An antibody Fv against a RelE/ParE family toxin

The starting design was an antibody Fv, modelled across a largely acidic loop and a patch of strands on a type II toxin-antitoxin system RelE/ParE family toxin from Burkholderiales.

Target: MRRFAVSVLPEAEADIREAFLWYRERSPLAADGFRSEVSEAIDDLAESAGVWPRDEDDVYRRVLRRFPYTIHYELAESVVNVLAVAHHSRRPGFWRDR

Starting design: VH: QVQLQESGPGLVAPSQSLSITCTVSGFSLTDYGVNWVRQPPGKGLEWLGMITRGGSTYYNSALKSRLSISKDNSKSQVFLKMNSLHTDDTARYYCARVIARIMEYWGQGTTVTVSS VL: DIVLTQSPASLSASVGETVTITCRASGNILTFLAWYQQKQGKSPQLLVYYAKYLVDGVPSRFSGSGSGTQYSLKINSLQPDDFGSYYCQHSRGRPYTFGGGTKLEIK

Structure prediction before any mutation:
Amino acid sequence: MRRFAVSVLPEAEADIREAFLWYRERSPLAADGFRSEVSEAIDDLAESAGVWPRDEDDVYRRVLRRFPYTIHYELAESVVNVLAVAHHSRRPGFWRDR
Amino acid sequence: QVQLQESGPGLVAPSQSLSITCTVSGFSLTDYGVNWVRQPPGKGLEWLGMITRGGSTYYNSALKSRLSISKDNSKSQVFLKMNSLHTDDTARYYCARVIARIMEYWGQGTTVTVSS
Amino acid sequence: DIVLTQSPASLSASVGETVTITCRASGNILTFLAWYQQKQGKSPQLLVYYAKYLVDGVPSRFSGSGSGTQYSLKINSLQPDDFGSYYCQHSRGRPYTFGGGTKLEIK
Repeated sequence: MRRFAVSVLPEAEADIREAFLWYRERSPLAADGFRSEVSEAIDDLAESAGVWPRDEDDVYRRVLRRFPYTIHYELAESVVNVLAVAHHSRRPGFWRDR
Repeated sequence: QVQLQESGPGLVAPSQSLSITCTVSGFSLTDYGVNWVRQPPGKGLEWLGMITRGGSTYYNSALKSRLSISKDNSKSQVFLKMNSLHTDDTARYYCARVIARIMEYWGQGTTVTVSS
Repeated sequence: DIVLTQSPASLSASVGETVTITCRASGNILTFLAWYQQKQGKSPQLLVYYAKYLVDGVPSRFSGSGSGTQYSLKINSLQPDDFGSYYCQHSRGRPYTFGGGTKLEIK
């Protein structure tokens, strides 16, 4: 069984909270669903981080199934470092400057 | 078995150009980027630049007007070129494999002396 | 460009002592900091990445810490093999830069 340590940057935690609050104001059911899927997807990276697509800067992306969000992360040795949880309408790569 | 090996001219005259080749094995340049780092005798490490697995290049701000990095994926080679050499460019030059900002595998380095 | 200031520039210590090397960044580097060890005549070796994670095989007496602009490498119970030079390096964004180095010598 392969496991990675999972670290989530404070900015990525803020991304998740912002998205959750946006959904909660519109649909509490969608907000719960979003939180559940993001949490499960991040936890799953502890075992499957290396299987998802990565760009030329070695940033991986995992697209959520039910929500228009992508988890952007790095995989270095045995650590997953989650950089952003981004709505698909955001400028590509915005997390690099923040 | 990951390996990187630098090959350079050894001795070069001032005002001339430096060309160093980094030959890699045990991995593909389509999967990993490569950094260039130098170290003058008795001094610290200086990052020169990199080429990503996709071919994008980035350079040290103070040196970028004199530096060029390129690669040939099919030959497993990365090239560093530096123009307008000064004696201060005397150093050991390293290439290192990079993934996710990490330079775990380094070549042994090649010494370049810039002297008349 | 982010400048890294390492201190001390040199340090003498005895086997068994605990030492701390610091690295201060001119701007927030968000824990994108690595530590390298370089023995005389050898290539640098990565010890620590993302400020605190040890490369596999690095002894647990090494530890990295810090956030924002302040970072440290601590070496508990120095061993003879630990003497050499240490460099911090940020990778927040390009260009990357190295600190000036710390030479750790046996007393």

Residues are numbered sequentially along each chain, and those labelled VH or VL belong to the antibody. CDR-H2 lay against the target loop from R54 to D58, while CDR-H3 reached toward target D58, E74 and A76. Tyrosines in and beside CDR-L2 covered the target from E74 to N81, and CDR-L3 reached target D57 and R98. All structures and changes in binding described here were computed, not measured.

The first mutant, VH R53T/VL L54A, was far less likely to bind, by the model. VH R53 had hydrogen bonded to the backbone of target R54 and D55 and rested against R54 and E56, whereas VL L54 had no consistent contact. The mutant could not be placed reliably. Threonine probably lacked the reach of arginine, but the replacements were not separated, and the starting design remained the working design.

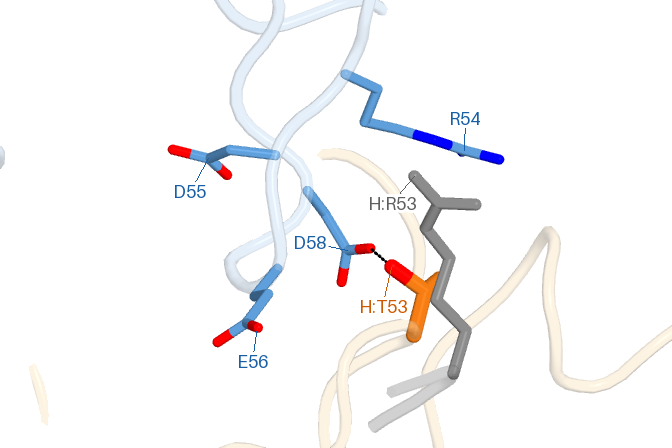
VH R53T near target R54, D55, E56 and D58, with the old side chain gray, the new one orange and target residues blue. These views use one predicted model apiece and draw its polar contacts as dashes; the text follows the consensus of the predictions, so the two can differ.

With VH G54F/VL Y53N, predicted binding was greatly reduced, and the pair was dropped. VH G54 had only grazed target E56, and VL Y53 had rested on target V79. No dependable pose emerged. A bulky ring may have crowded CDR-H2, or asparagine may have covered the valine poorly, or both.

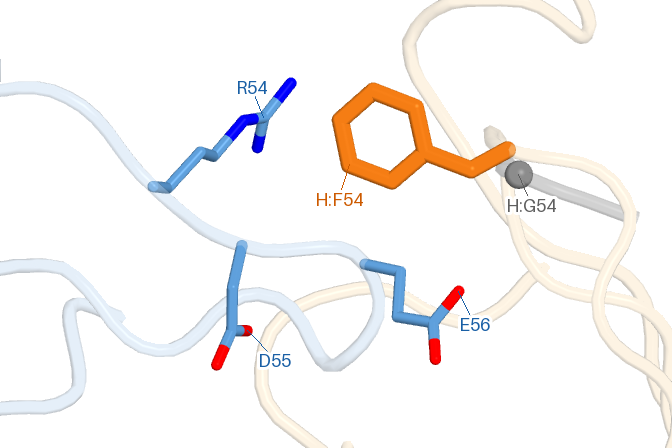
VH G54F near target R54, D55 and E56.

VL Y53H, made alone, was predicted to be strongly deleterious and was not kept. The tyrosine's contact with target V79 was again at stake, and again the model found no convincing arrangement. Histidine is smaller and more polar, so it plausibly made a poorer partner for a hydrophobic side chain.

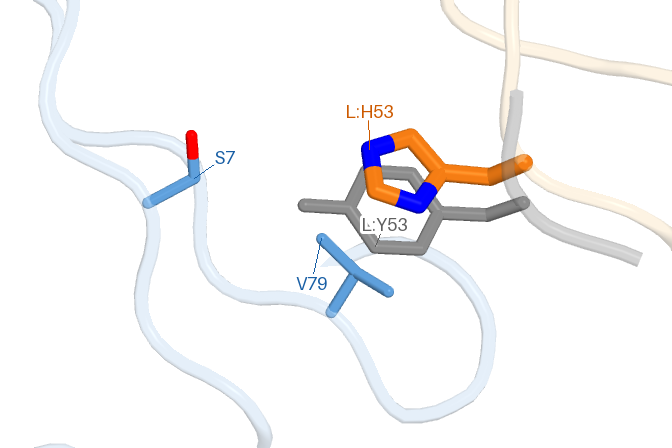
VL Y53H beside target S7 and V79.

VL Y50F was predicted to destabilize the complex severely. The tyrosine had hydrogen bonded to target E74 and lain against A76, V79 and N81. Phenylalanine lacks only the hydroxyl, which made that bond a suspect, but with no trustworthy pose the cause could not be established. Tyrosine stayed.

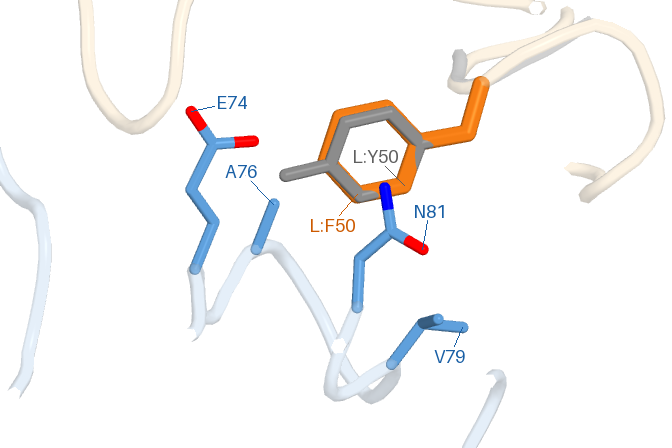
VL Y50F among target E74, A76, V79 and N81.

For VH R53S, predicted binding was sharply reduced, and the pose was again uncertain. This single replacement showed that shortening VH R53 was enough to do harm. Serine presumably could not reproduce the arginine's bonds to the backbone of target R54 and D55, which appeared to outweigh any repulsion from R54. The working design was still the starting one.

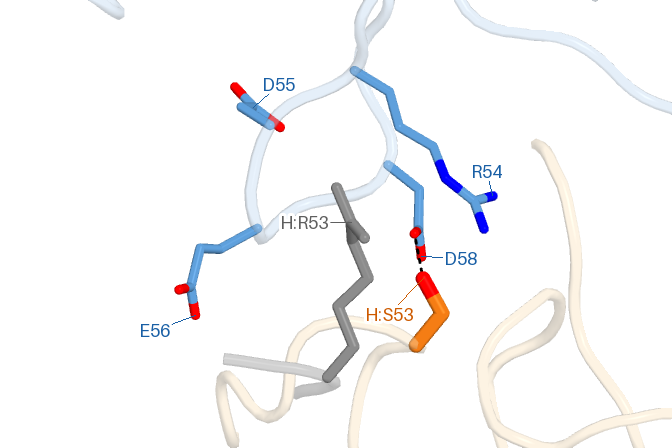
VH R53S near target R54, D55, E56 and D58.

Next came VH I99R, which was predicted to be beneficial and became the working design. Isoleucine had simply leaned on target D58. Arginine kept that contact and added a hydrogen bond to target Y60, though it came close to the positive R54. Elsewhere, VH R53 gained a salt bridge with target D58 and VL Y49 a hydrogen bond to target E77, while VH A100 lost contact with target A76. A polar residue may have suited these charged surroundings better than a hydrocarbon.

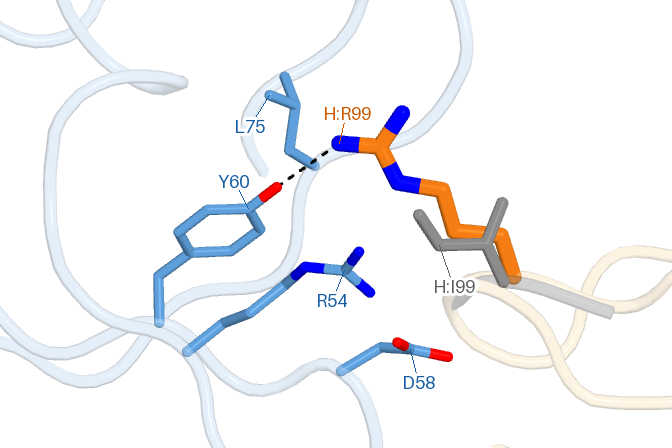
VH I99R among target R54, D58, Y60 and L75.

On that background, VL Y50S made the antibody much less likely to bind, by the model, and was discarded. Serine hydrogen bonded to target N81 but gave up the bond to E74 and the coverage of A76 and V79. VH A100 shifted from target E74 to A76, and VL Y49 and VL D56 lost hydrogen bonds to target E77. So small a side chain probably left this patch underfilled.

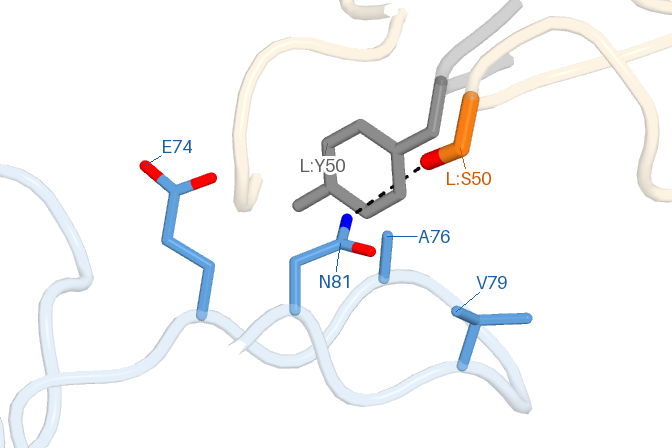
VL Y50S among target E74, A76, V79 and N81.

VL Y50W left predicted binding essentially unchanged and was not adopted. Tryptophan made no hydrogen bond to target E74, but spread over E74, L75, A76, V79 and N81, while VL Y49 lost its hold on target E77. The broader ring may have made up for those losses. The bond to E74 was apparently dispensable here.

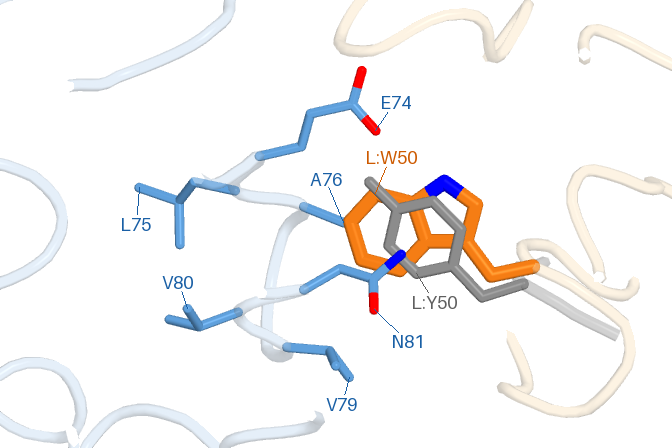
VL Y50W against target E74, L75, A76, V79 and N81.

VL Y53F was predicted to be neutral, so tyrosine was retained. Phenylalanine still rested on target V79 and also touched S7. Set beside the histidine result, this suggested that a hydrophobic ring mattered more than the hydroxyl, although the two were tested on different backgrounds.

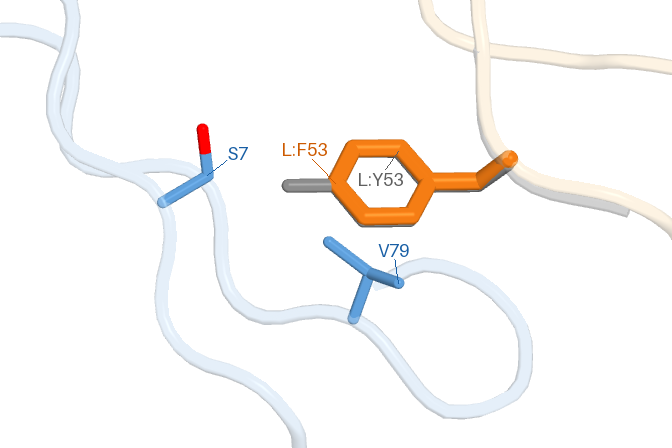
VL Y53F beside target S7 and V79.

The charge reversal VH E104R was predicted to stabilize the complex and joined VH R99 in the working design. The glutamate had sat near target E77, one negative charge beside another. Arginine lay against E77 and formed a salt bridge with it. VL Y49 and VL D56 lost their hydrogen bonds to E77, but turning repulsion into attraction seemed to more than compensate.

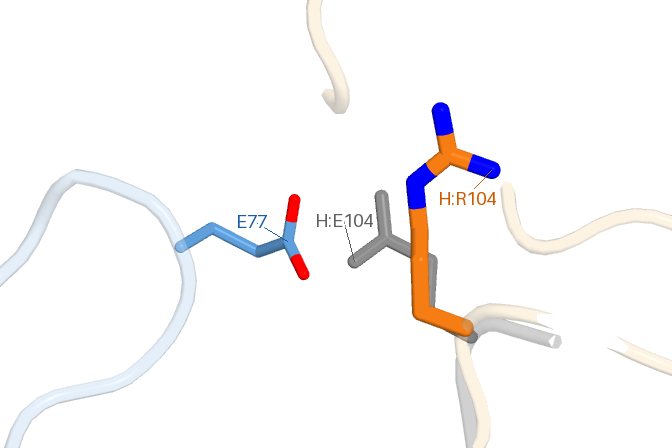
VH E104R beside target E77.

With VH S56Y/VH R104W, predicted binding was reduced, and neither replacement was carried forward. VH Y56 touched target E56 without the serine's hydrogen bond, and VH T52 lost its bond to E56 too. VH W104 lay on target A76 and E77 but could not form the salt bridge. VL Y49 and VL D56 regained bonds to target E77, while VH R101 and VH I102 lost some packing. Trading polar bonds to acids for aromatic contact may have been costly, but neither replacement could be blamed alone.

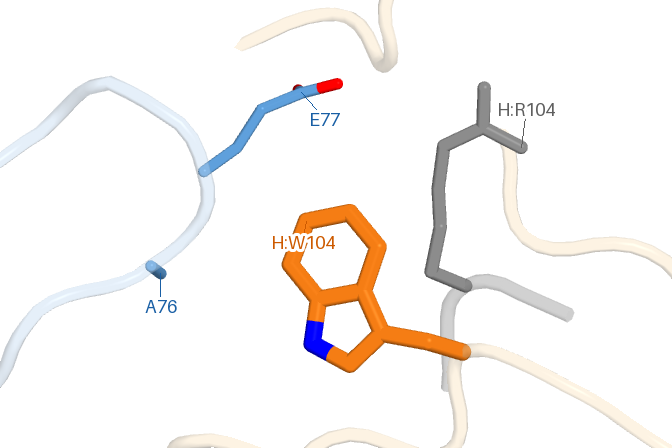
VH R104W beside target A76 and E77.

VL Y50L was predicted to be about neutral and was set aside. Leucine kept contact with target V79 and N81, though not with E74 or A76, and VH I102 came to rest against target E77. Tolerance of leucine and tryptophan, but not serine, suggested a need for hydrophobic bulk. That did not explain phenylalanine, which had been tested only on the starting design, perhaps a less forgiving background.

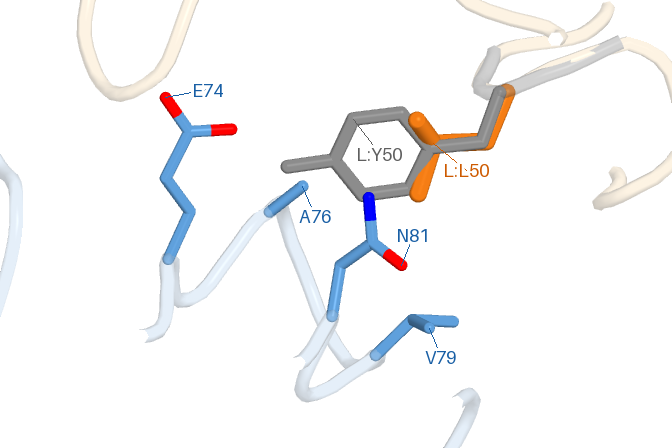
VL Y50L among target E74, A76, V79 and N81.

For VH R99N/VL G93N, predicted binding was improved, and both replacements entered the working design. VH N99 gave up the arginine's contacts with target D58 and Y60 and hydrogen bonded to the backbone of target L75. It also removed a positive charge from beside target R54. VL position 93 had no lasting target contact before or after. The visible changes pointed to VH N99, but an indirect effect on CDR-L3 could not be excluded, so the credit belonged to the pair.

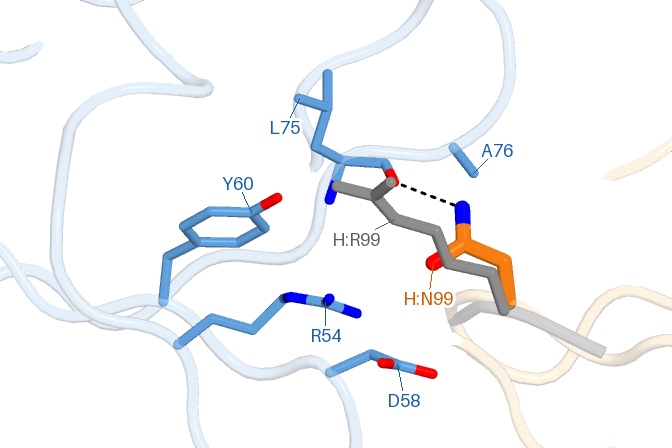
VH R99N among target R54, D58, Y60, L75 and A76.

VH R101H left predicted binding about the same, and arginine stayed. Histidine remained against target E74 and exchanged the salt bridge for a hydrogen bond, while VH A100 lost contact with target A76. A close polar partner for E74 appeared to suffice, even without a full positive charge.

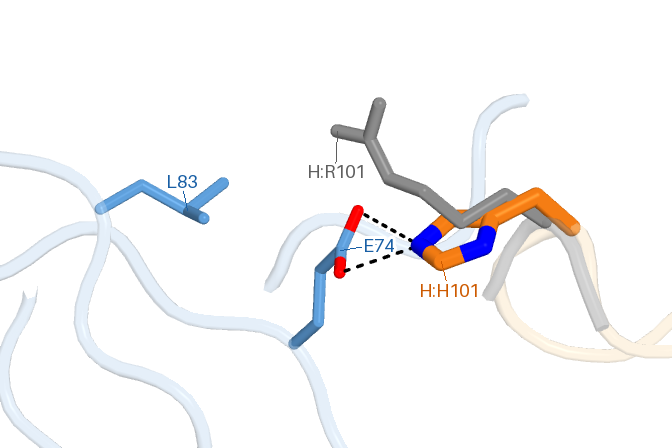
VH R101H near target E74 and L83.

The mutant VH N99D/VH R101Q was less likely to bind, by the model, and was not taken further. Aspartate lost the bond to the backbone of target L75 and put a negative charge near target E77. Glutamine scarcely reached target E74, so the salt bridge went with nothing in its place. VH A100, between them, lost its backbone bond to target D58 and its contact with E74. Either replacement could have unsettled CDR-H3.

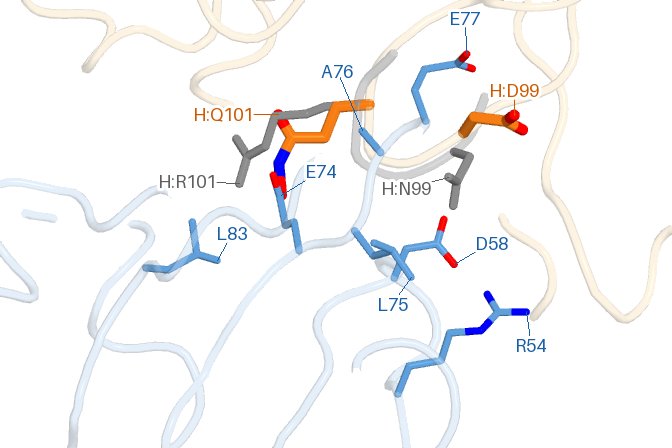
VH N99D and VH R101Q among target R54, D58, E74, L75, A76 and E77.

VH I102V/VL R92K was predicted to be neutral and left the working design as it was. Valine touched target A76 just as isoleucine had. VL R92 had hydrogen bonded to the backbone of target R96 and R98, which lysine only brushed. Those bonds may have contributed little, unless the valine offset their loss.

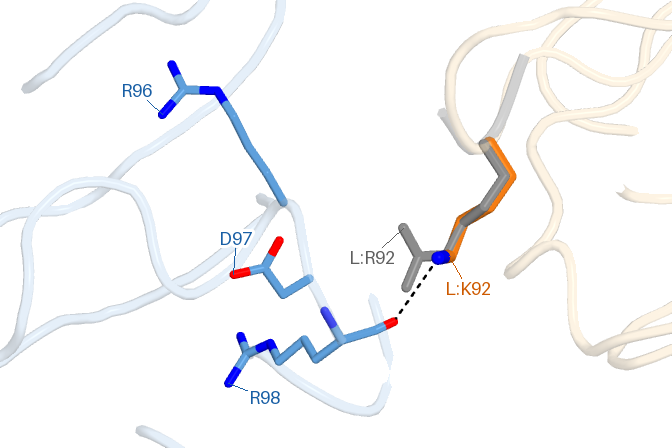
VL R92K near target R96, D97 and R98.

Predicted binding was effectively unchanged by VH T52I, which was not kept. Threonine had hydrogen bonded to target E56, whereas isoleucine nestled against E56 and D57, and VH S56 lost its own bond to E56. The added packing may have balanced the missing bonds. Their loss was therefore not enough, by itself, to explain the VH S56Y/VH R104W result.

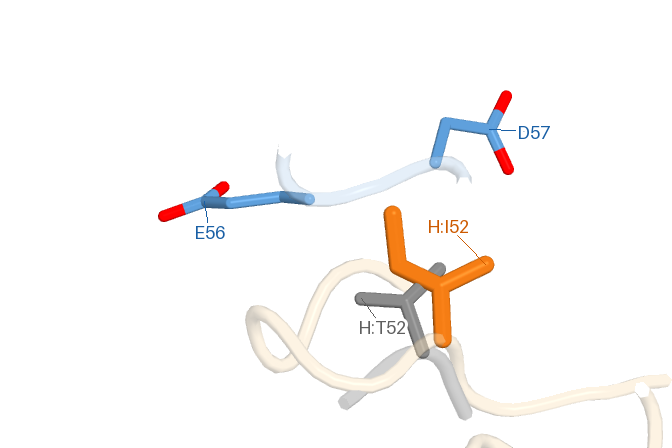
VH T52I beside target E56 and D57.

The best design overall carried VH I99N/VH E104R/VL G93N relative to the start. Its predicted binding was greatly improved, and its interface was modelled with confidence.

Final design: VH: QVQLQESGPGLVAPSQSLSITCTVSGFSLTDYGVNWVRQPPGKGLEWLGMITRGGSTYYNSALKSRLSISKDNSKSQVFLKMNSLHTDDTARYYCARVNARIMRYWGQGTTVTVSS VL: DIVLTQSPASLSASVGETVTITCRASGNILTFLAWYQQKQGKSPQLLVYYAKYLVDGVPSRFSGSGSGTQYSLKINSLQPDDFGSYYCQHSRNRPYTFGGGTKLEIK

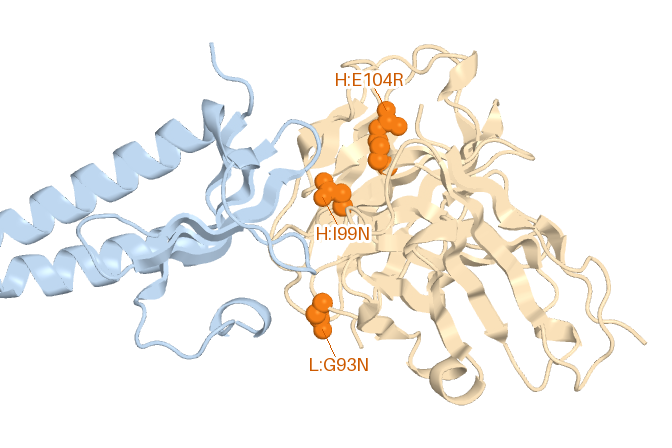
The whole final complex, with the target pale blue, the antibody pale orange and the side chains that differ from the start as orange spheres.

Taken together, the predictions favored positive or polar partners for this target's acids and hydrophobic cover for its strands. Arginine suited VH 53, where it gripped the backbone of target R54 and D55 and paired with D58, and VH 104, where it paired with target E77. VH 101 served target E74 as either arginine or histidine. VH 99 did best as asparagine, bonded to the backbone of target L75, though that was tested only together with VL N93.

Over target V79, the predictions favored tyrosine or phenylalanine at VL 53, and tyrosine, tryptophan or leucine at VL 50. Hydrogen bonds from VH T52, VH S56 and VL R92 seemed more negotiable. The choices to avoid were short side chains at VH 53, histidine at VL 53, serine and possibly phenylalanine at VL 50, and acidic residues in CDR-H3 close to target E77.